Recognizing the organic hydroperoxide resistance regulator with a minibinder

The organic hydroperoxide resistance transcriptional regulator from Burkholderiales offers a largely helical site, where aromatic and aliphatic side chains lie among charged groups and stretches of loop. A partner must cover the oily surface while compensating any polar group it takes out of water. Here a 70-residue minibinder is varied against that site, each candidate being built from and compared with the working design, the leader so far. All structures and binding effects are inferred by computation, not observed in experiments.

Target sequence: MLEAELRRLAAFRVALRQFEFFSEQVSGKLGLTSQQYQALLVTLGDEGAVPFTLKVLAQKLNIKHNSAVGLVDRIEQLGLVVRRSCEDDRRSVRVELTARGKMVLNQLAIQHRRELHRVAPEFGRYFRHFARTVDETEWREPPRRGRKPAA

Starting binder sequence: MKTEQEKKDAELIRILVEIFDKIEELKKSTDKEKVKKEIEKLAKILLAIIRATNNPTILKFAILFLQMAM

Folding the sequences together gives this model.
């Protein structure tokens, strides 16, 4: 593994953190956390082919299931989503945007899109470089137990 | 073996590059109805990628690009 590749990954993660800070600021002006905004975003476009359950939401936000339950409780209290039972599996809970949820999501999405448009060349350069390095499997296998590769 | 999952992840990354480039291209177009239709198609593909992958890096890129498409 090349040290330069690790530095590029770290720089990209720092840039993502800076964008996340922006997201927290603009979402906060509407009384939301950035994570609440992201939950609304990934809930968008449920076409019914693959139900968007609490389990799926937790996976996509990279949070524990109990955290996803609490997150959905809060945005449901705000009137932004509703829970629905799945007809073919009543143990599964589907999360759906309300009309107000779609309106809030659209307002935040415009602000996020404008910021991403402003910084897109920087993200594009990092992303394309990172994509080229994915041709090797090292990108997915970071840990090495008890052995150091020849270098 | 494990290379099968790595090949799928690499393919998803290549698709994400194409989506990113398409989003950037569409921002320059003056045909608002065509742009809206193409962006909706890209958003659906991004949501499908988000649902299909467990790779946290691919998830981060797909969510980022979904925000660009909205």
């Amino acid at each position: 593994m090349l040290e330069a590749e690790l530095r590029r990954l770290a720089a990209f993660r720092v840039a993502l953190r800076q964008f996340e800070f922006f997201s927290e600021q603009v979402s906060g002006k509407l009384g939301l956390t950035s994570q609440q905004y992201q939950a609304l975003l990934v809930t968008l476009g449920d076409e019914g082919a693959v139900p968007f359950t609490l389990k799926v939401l937790a996976q996509k936000l990279n949070i524990k299931h109990n955290s996803a339950v609490g997150l959905v409780d809060r945005i449901e209290q705000l009137g932004l989503v509703v829970r629905r039972s799945c007809e073919d599996d009543r143990r599964s809970v589907r999360v759906e945007l309300t009309a107000r949820g779609k309106m809030v999501l659209n307002q935040l999405a415009i602000q996020h899109r404008r910021e991403l448009h402003r910084v897109a060349p920087e993200f594009g350069r990092y992303f394309r470089h990172f994509a080229r390095t994915v041709d090797e499997t090292e990108w997915r296998e970071p840990p090495r137990r008890g052995r150091k590769p020849a270098a | 073996m494990k290379t099968e999952q790595e090949k799928k992840d690499a393919e998803l990354i290549r698709i994400l590059v194409e989506i990113f480039d398409k989003i950037e291209e569409l921002k320059k177009s003056t045909d608002k109805e065509k742009v809206k239709k193409e962006i909706e198609k890209l958003a659906k593909i991004l949501l499908a990628i988000i649902r299909a992958t467990n790779n946290p890096t691919i998830l981060k890129f797909a969510i980022l690009f979904l925000q660009m498409a909205m």

1. Q5E/I63M alters the binder's Gln5, which has no lasting target contact, and Ile63, which in helix 3 rests on target Val42. The predicted effect on binding is a gain, and this becomes the working design. Met63 reaches target Gln38 as well as Val42, while Glu5 stays clear and the binder's Met70 loses a backbone hydrogen bond to target Arg113. The longer, flexible methionine may fit better, though the two substitutions are not tested apart.

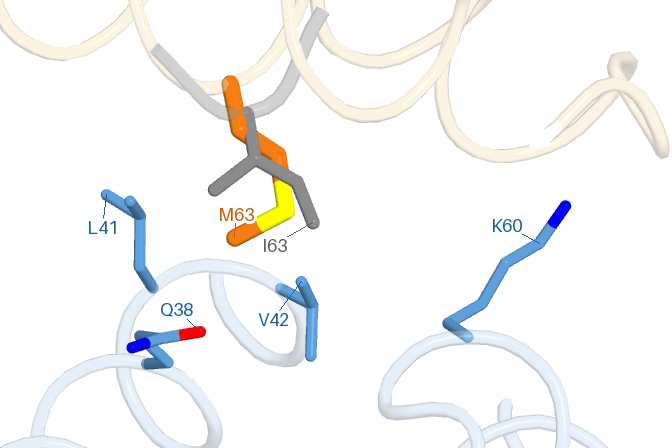
I63M beside target Gln38, Leu41, Val42 and Lys60, with the old side chain gray, the new one orange and target residues blue. These views use one predicted model apiece and draw its polar contacts as dashes; the text goes by what most predictions agree on, which may be fewer bonds.

2. E6P/R51D replaces the noncontacting Glu6 in helix 1 and Arg51 in helix 2. Arg51 hydrogen-bonds to the backbone of target Gly45 and Val50, lies against Phe52, and bonds through its own backbone to target Lys60. The computed effect is unfavorable, and no reliable pose emerges. Aspartate cannot donate arginine's side-chain hydrogen bonds, and proline may disturb the helix.

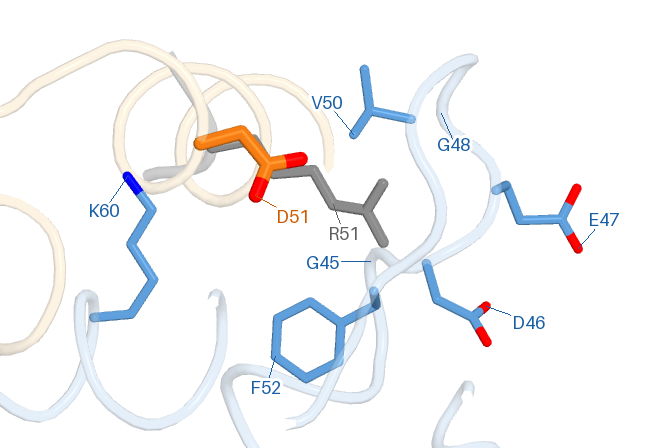
R51D near target Gly45, Asp46, Val50, Phe52 and Lys60.

3. L16M/R51Q changes Leu16, a helix 1 contact with target Phe127, along with the loop-binding Arg51. In the prediction, this looks like a step backward. Its placement is uncertain. Glutamine can donate hydrogen bonds but lacks arginine's reach and charge, which may matter here, although Met16 could also contribute.

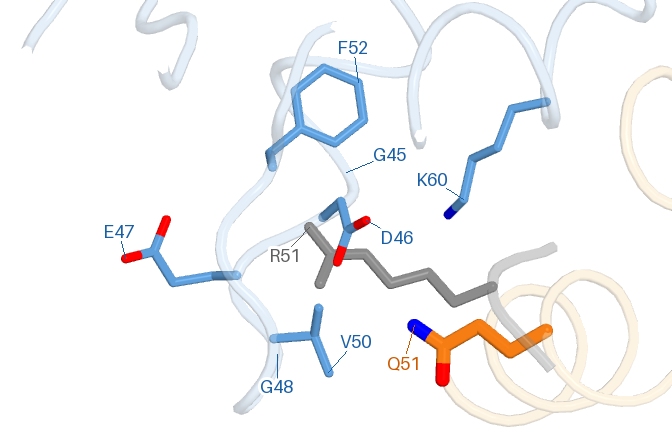
R51Q near target Gly45, Val50, Phe52 and Lys60.

4. E24L/Q67R replaces Glu24, which has no persistent contact, and Gln67 in helix 3, which hydrogen-bonds to target Tyr37 and nestles against Leu41 and Leu116. Predicted binding worsens sharply, leaving no dependable pose. A plausible cause is arginine's bulk and charge in surroundings that suit a neutral amide.

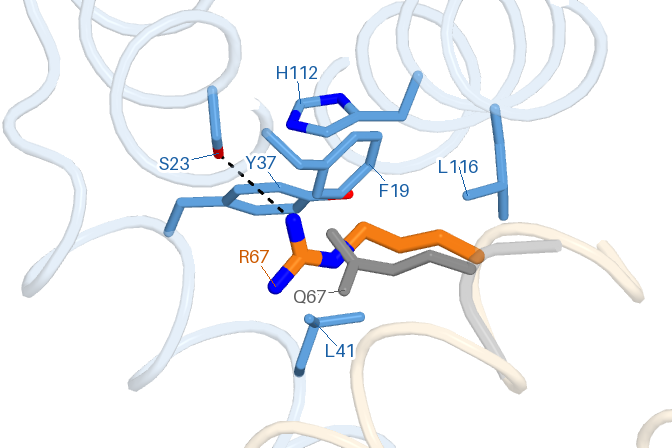
Q67R among target Phe19, Tyr37, Leu41, His112 and Leu116.

5. D21E/E24D lengthens Asp21, the helix 1 salt-bridge partner of target Arg128, and shortens the noncontacting Glu24. The computed result is a loss. Glu21 keeps the bridge and Asp24 grazes Arg128, but the binder's Lys27 loses its hydrogen bond to target His117. These small shifts offer no firm explanation.

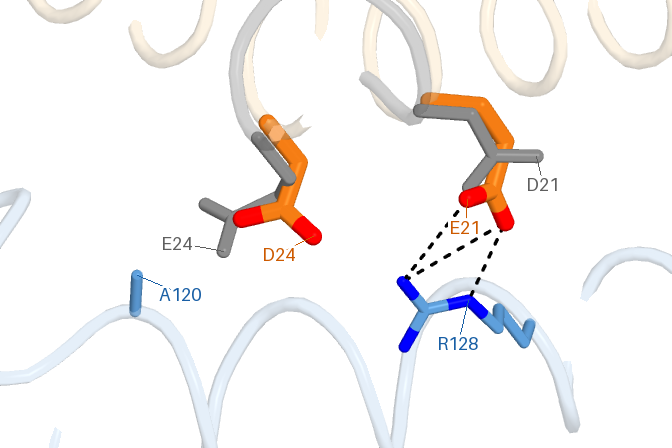
D21E and E24D near target Ala120 and Arg128.

6. E6L/L16D changes Glu6, away from the interface, and Leu16, which leans on target Phe127. The modelled effect is strongly unfavorable, and the complex is poorly defined. Pressing a carboxylate against an aromatic ring would probably cost hydration with little in return.

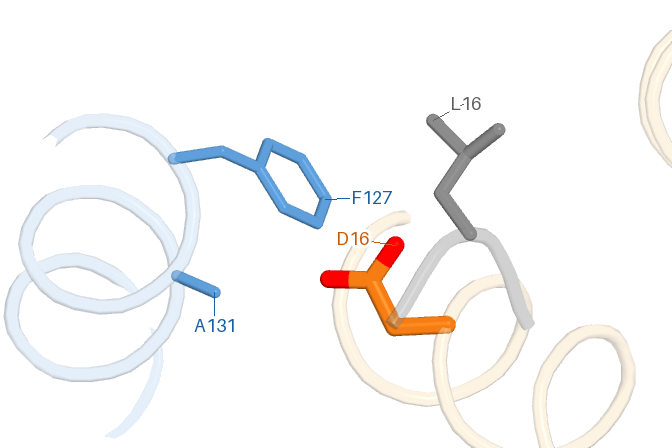
L16D, laid onto the working design's pose, near target Phe127 and Ala131.

7. I13L/M68A replaces Ile13, which in helix 1 meets target Phe130, Ala131 and Val134, and Met68, which in helix 3 covers target Leu116 and His117 and bonds to the latter through its backbone. This appears to be a large predicted setback. No trustworthy pose results. Alanine would give up most of methionine's packing, and leucine's different branching may fit poorly.

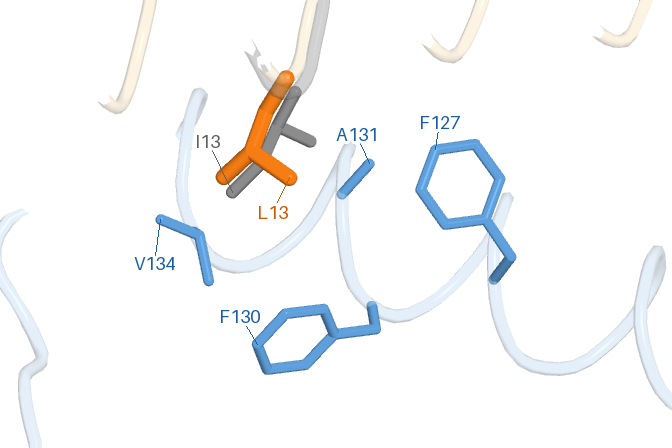
I13L beside target Phe127, Phe130, Ala131 and Val134.

8. I13M/R51N substitutes Ile13, on the target patch around Ala131, and Arg51, with its bonds to target Gly45 and Val50. Binding is expected to weaken, and the pose is unresolved. Asparagine is probably too short to reproduce those bonds, while methionine's share is unknown.

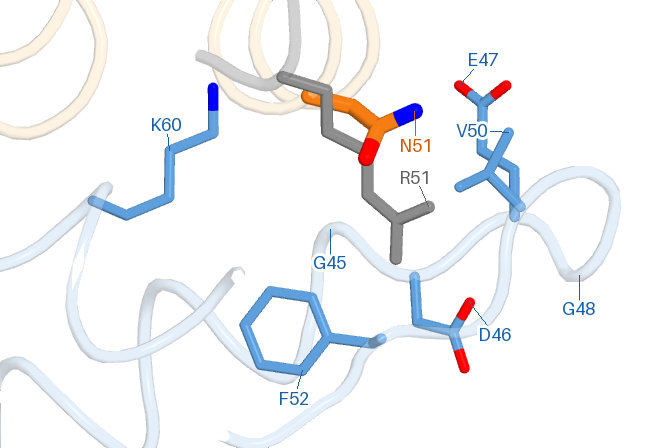
R51N near target Gly45, Val50, Phe52 and Lys60.

9. R51H/M63T changes Arg51, at the target loop, and Met63, which touches target Gln38 and Val42. The prediction is a loss, with no settled binding geometry. Both replacements are shorter and may leave their partners out of reach.

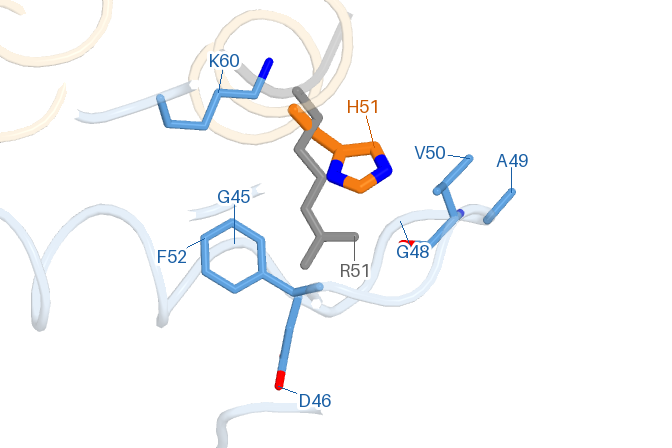
R51H near target Gly45, Val50, Phe52 and Lys60.

10. R14Q/L16E replaces two helix 1 residues: Arg14, salt-bridged to target Asp135, and Leu16, against target Phe127. The computed effect is heavily unfavorable, and no credible pose remains. Glutamine cannot form the ion pair, and glutamate would bring charge to a nonpolar contact. Both candidates with an acid at 16 fare very poorly, suggesting a need for hydrophobicity there.

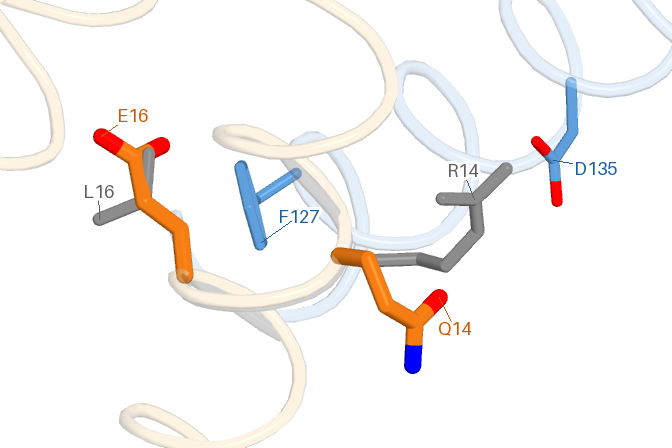
L16E and R14Q, laid onto the working design's pose, near target Phe127 and Asp135.

11. K60H/F65M/L66I alters helix 3, where the binder's Lys60, Phe65 and Leu66 touch target Leu16, Phe127 and Leu41, respectively. As modelled, this is a long step backward, and its contacts cannot be assigned. Losing an aromatic pairing while reshaping two other contacts may spoil the fit of the helix.

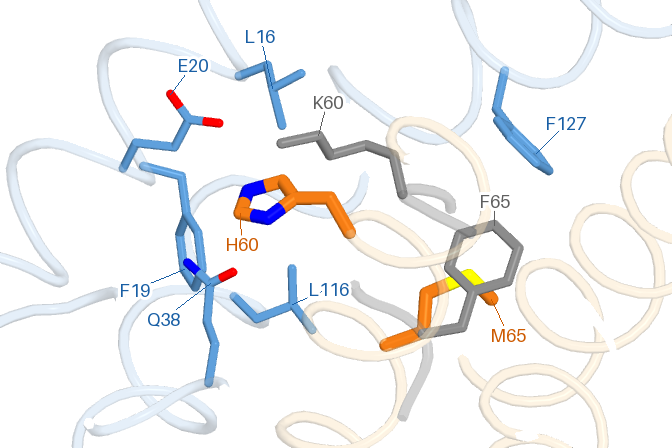
K60H and F65M near target Leu16, Phe19, Glu20, Gln38, Leu116 and Phe127.

12. V17E/L47I/R51F replaces Val17, in helix 1 against target Phe127, Leu47, in helix 2 against target Leu44 and Gly45, and the loop-binding Arg51. Predicted binding falls steeply, without a convincing pose. Another acid beside Phe127 and a ring unable to donate hydrogen bonds to the loop are both likely liabilities.

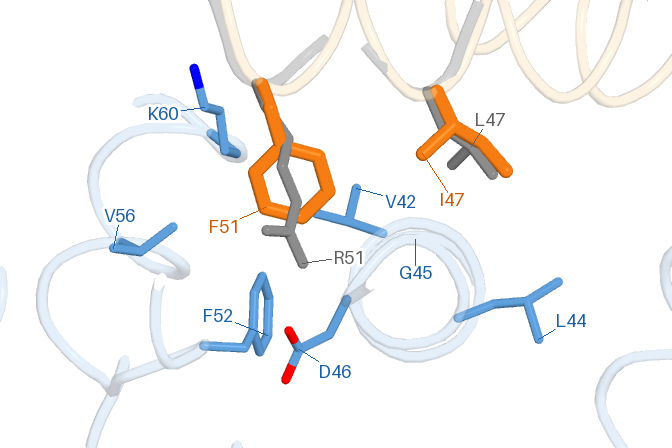
R51F and L47I near target Val42, Leu44, Gly45, Phe52 and Lys60.

13. I39Y/N55H changes Ile39 in helix 2 and Asn55 in the following loop, neither in regular contact with the target. The computed result is a gain, and both substitutions enter the working design. Tyr39 just brushes target Arg113 and His117, His55 makes no consistent contact, and the bond from binder Lys27 to target His117 disappears. The contacts do little to explain the improvement.

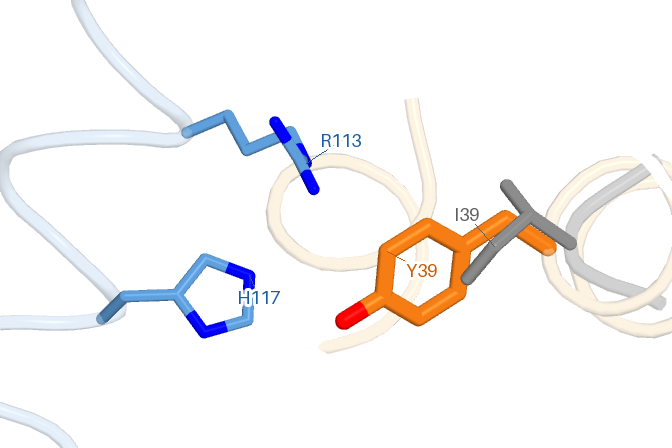
I39Y near target Arg113 and His117.

14. A10V/I50A/R51K alters Ala10, which skims target Val134 and Glu138, and helix 2 residues Ile50 and Arg51. Both bond through their backbones to target Lys60; Ile50 also packs against it, and Arg51 engages target Gly45 and Phe52. The predicted effect is strongly unfavorable, and the pose is uncertain. Lysine keeps the charge but not arginine's flat array of donors, and Ala50 offers less packing; either could be responsible.

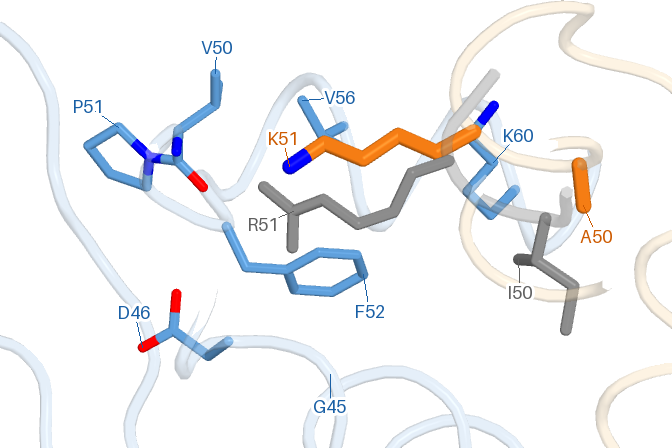
R51K and I50A, laid onto the working design's pose, near target Gly45, Val50, Phe52 and Lys60.

15. E6Q/I13T/D21N changes the noncontacting Glu6, Ile13 on target Phe130, Ala131 and Val134, and Asp21, paired with target Arg128. The model indicates an improvement, and all three are carried forward. Thr13 retains Ala131 and Val134, the binder's Ile58 now meets Phe130, and Asn21 hydrogen-bonds to Arg128. Threonine keeps isoleucine's branching near the backbone, unlike the leucine and methionine tried earlier, and its smaller size may ease packing. No substitution can be credited alone.

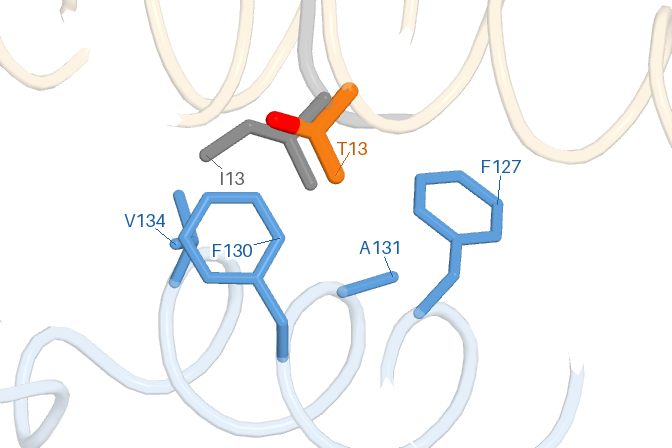
I13T beside target Phe127, Phe130, Ala131 and Val134.

16. A52E/T53V/T57M replaces Ala52, barely in reach of target Lys60, loop residue Thr53, whose backbone bonds to that lysine, and Thr57, in helix 3 against target Phe130. Predicted binding holds about level, so the working design stays. Positions 52 and 53 keep their contacts and Met57 adds target Phe12, but binder Leu47 loses target Leu44 and Arg51 loses its bond to target Gly45. These changes may cancel.

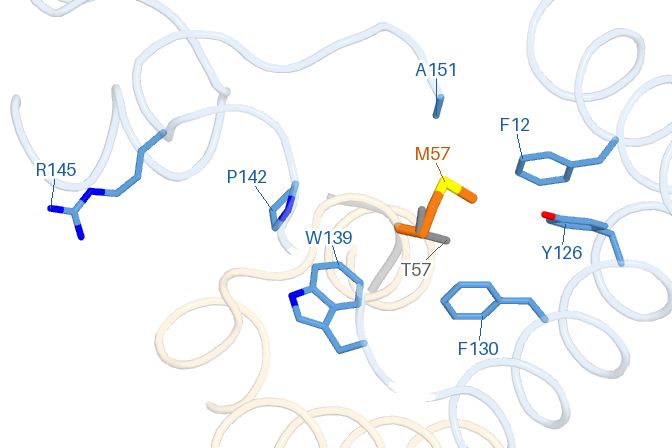
T57M near target Phe12, Tyr126, Phe130 and Trp139.

17. R51M/M63Q/M70S changes the loop-binding Arg51, Met63 on target Leu41 and Val42, and the terminal Met70 on target Leu41, Leu44, Leu105 and Ala109. The prediction is a large loss, with no secure pose. The likely cost is removing hydrogen-bond donors from a polar contact while making two oily contacts polar.

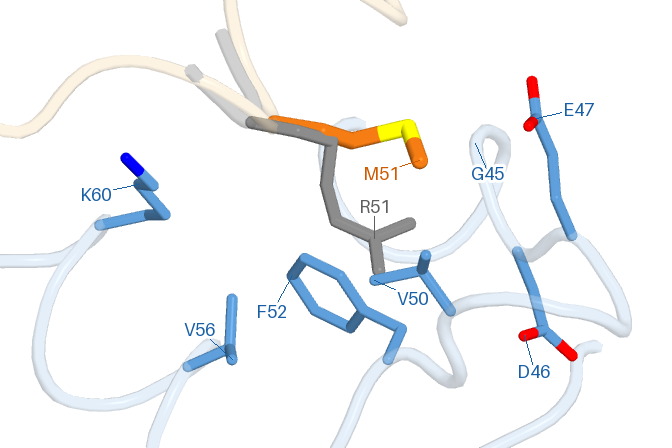
R51M, laid onto the working design's pose, near target Gly45, Val50, Phe52 and Lys60.

The best design overall is candidate 15, carrying Q5E/E6Q/I13T/D21N/I39Y/N55H/I63M. Its predicted binding is far better than that of the start, and its interface is modelled with confidence.

Final binder sequence: MKTEEQKKDAELTRILVEIFNKIEELKKSTDKEKVKKEYEKLAKILLAIIRATNHPTILKFAMLFLQMAM

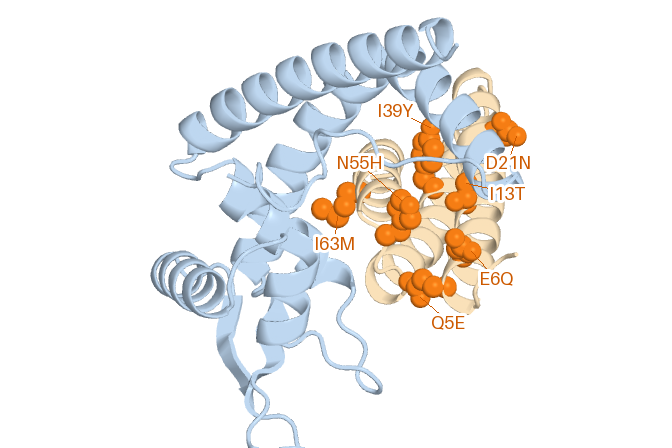
The whole final complex, target pale blue and binder pale orange, with side chains that differ from the start as orange spheres.

The predictions favor broad nonpolar coverage of this target. Binder Leu16, Val17, Phe20, Phe61 and Phe65 surround target Phe127, while His55, Thr57, Ile58 and Phe61 meet target Phe130. Binder Met63, Leu66 and Met70 cover target Leu41, and Leu64 and Met68 cover target Leu116. A small branched residue suits binder position 13.

The favored polar contacts are binder Arg51 to the target's loop backbone, neutral Gln67 to target Tyr37, Arg14 to target Asp135, and binder Lys60 to target Glu20. The binder's backbone at 50, 51 and 53 holds target Lys60. Opposite target Arg128, a neutral hydrogen-bonding residue at 21 appears sufficient.

The predictions argue against acids at binder positions 16 and 17, arginine at 67, and small or polar replacements for the methionines at 63, 68 and 70. Every candidate that replaces Arg51 also fares worse. Since substitutions always come in groups, these preferences remain inferences, strongest where the same pattern recurs.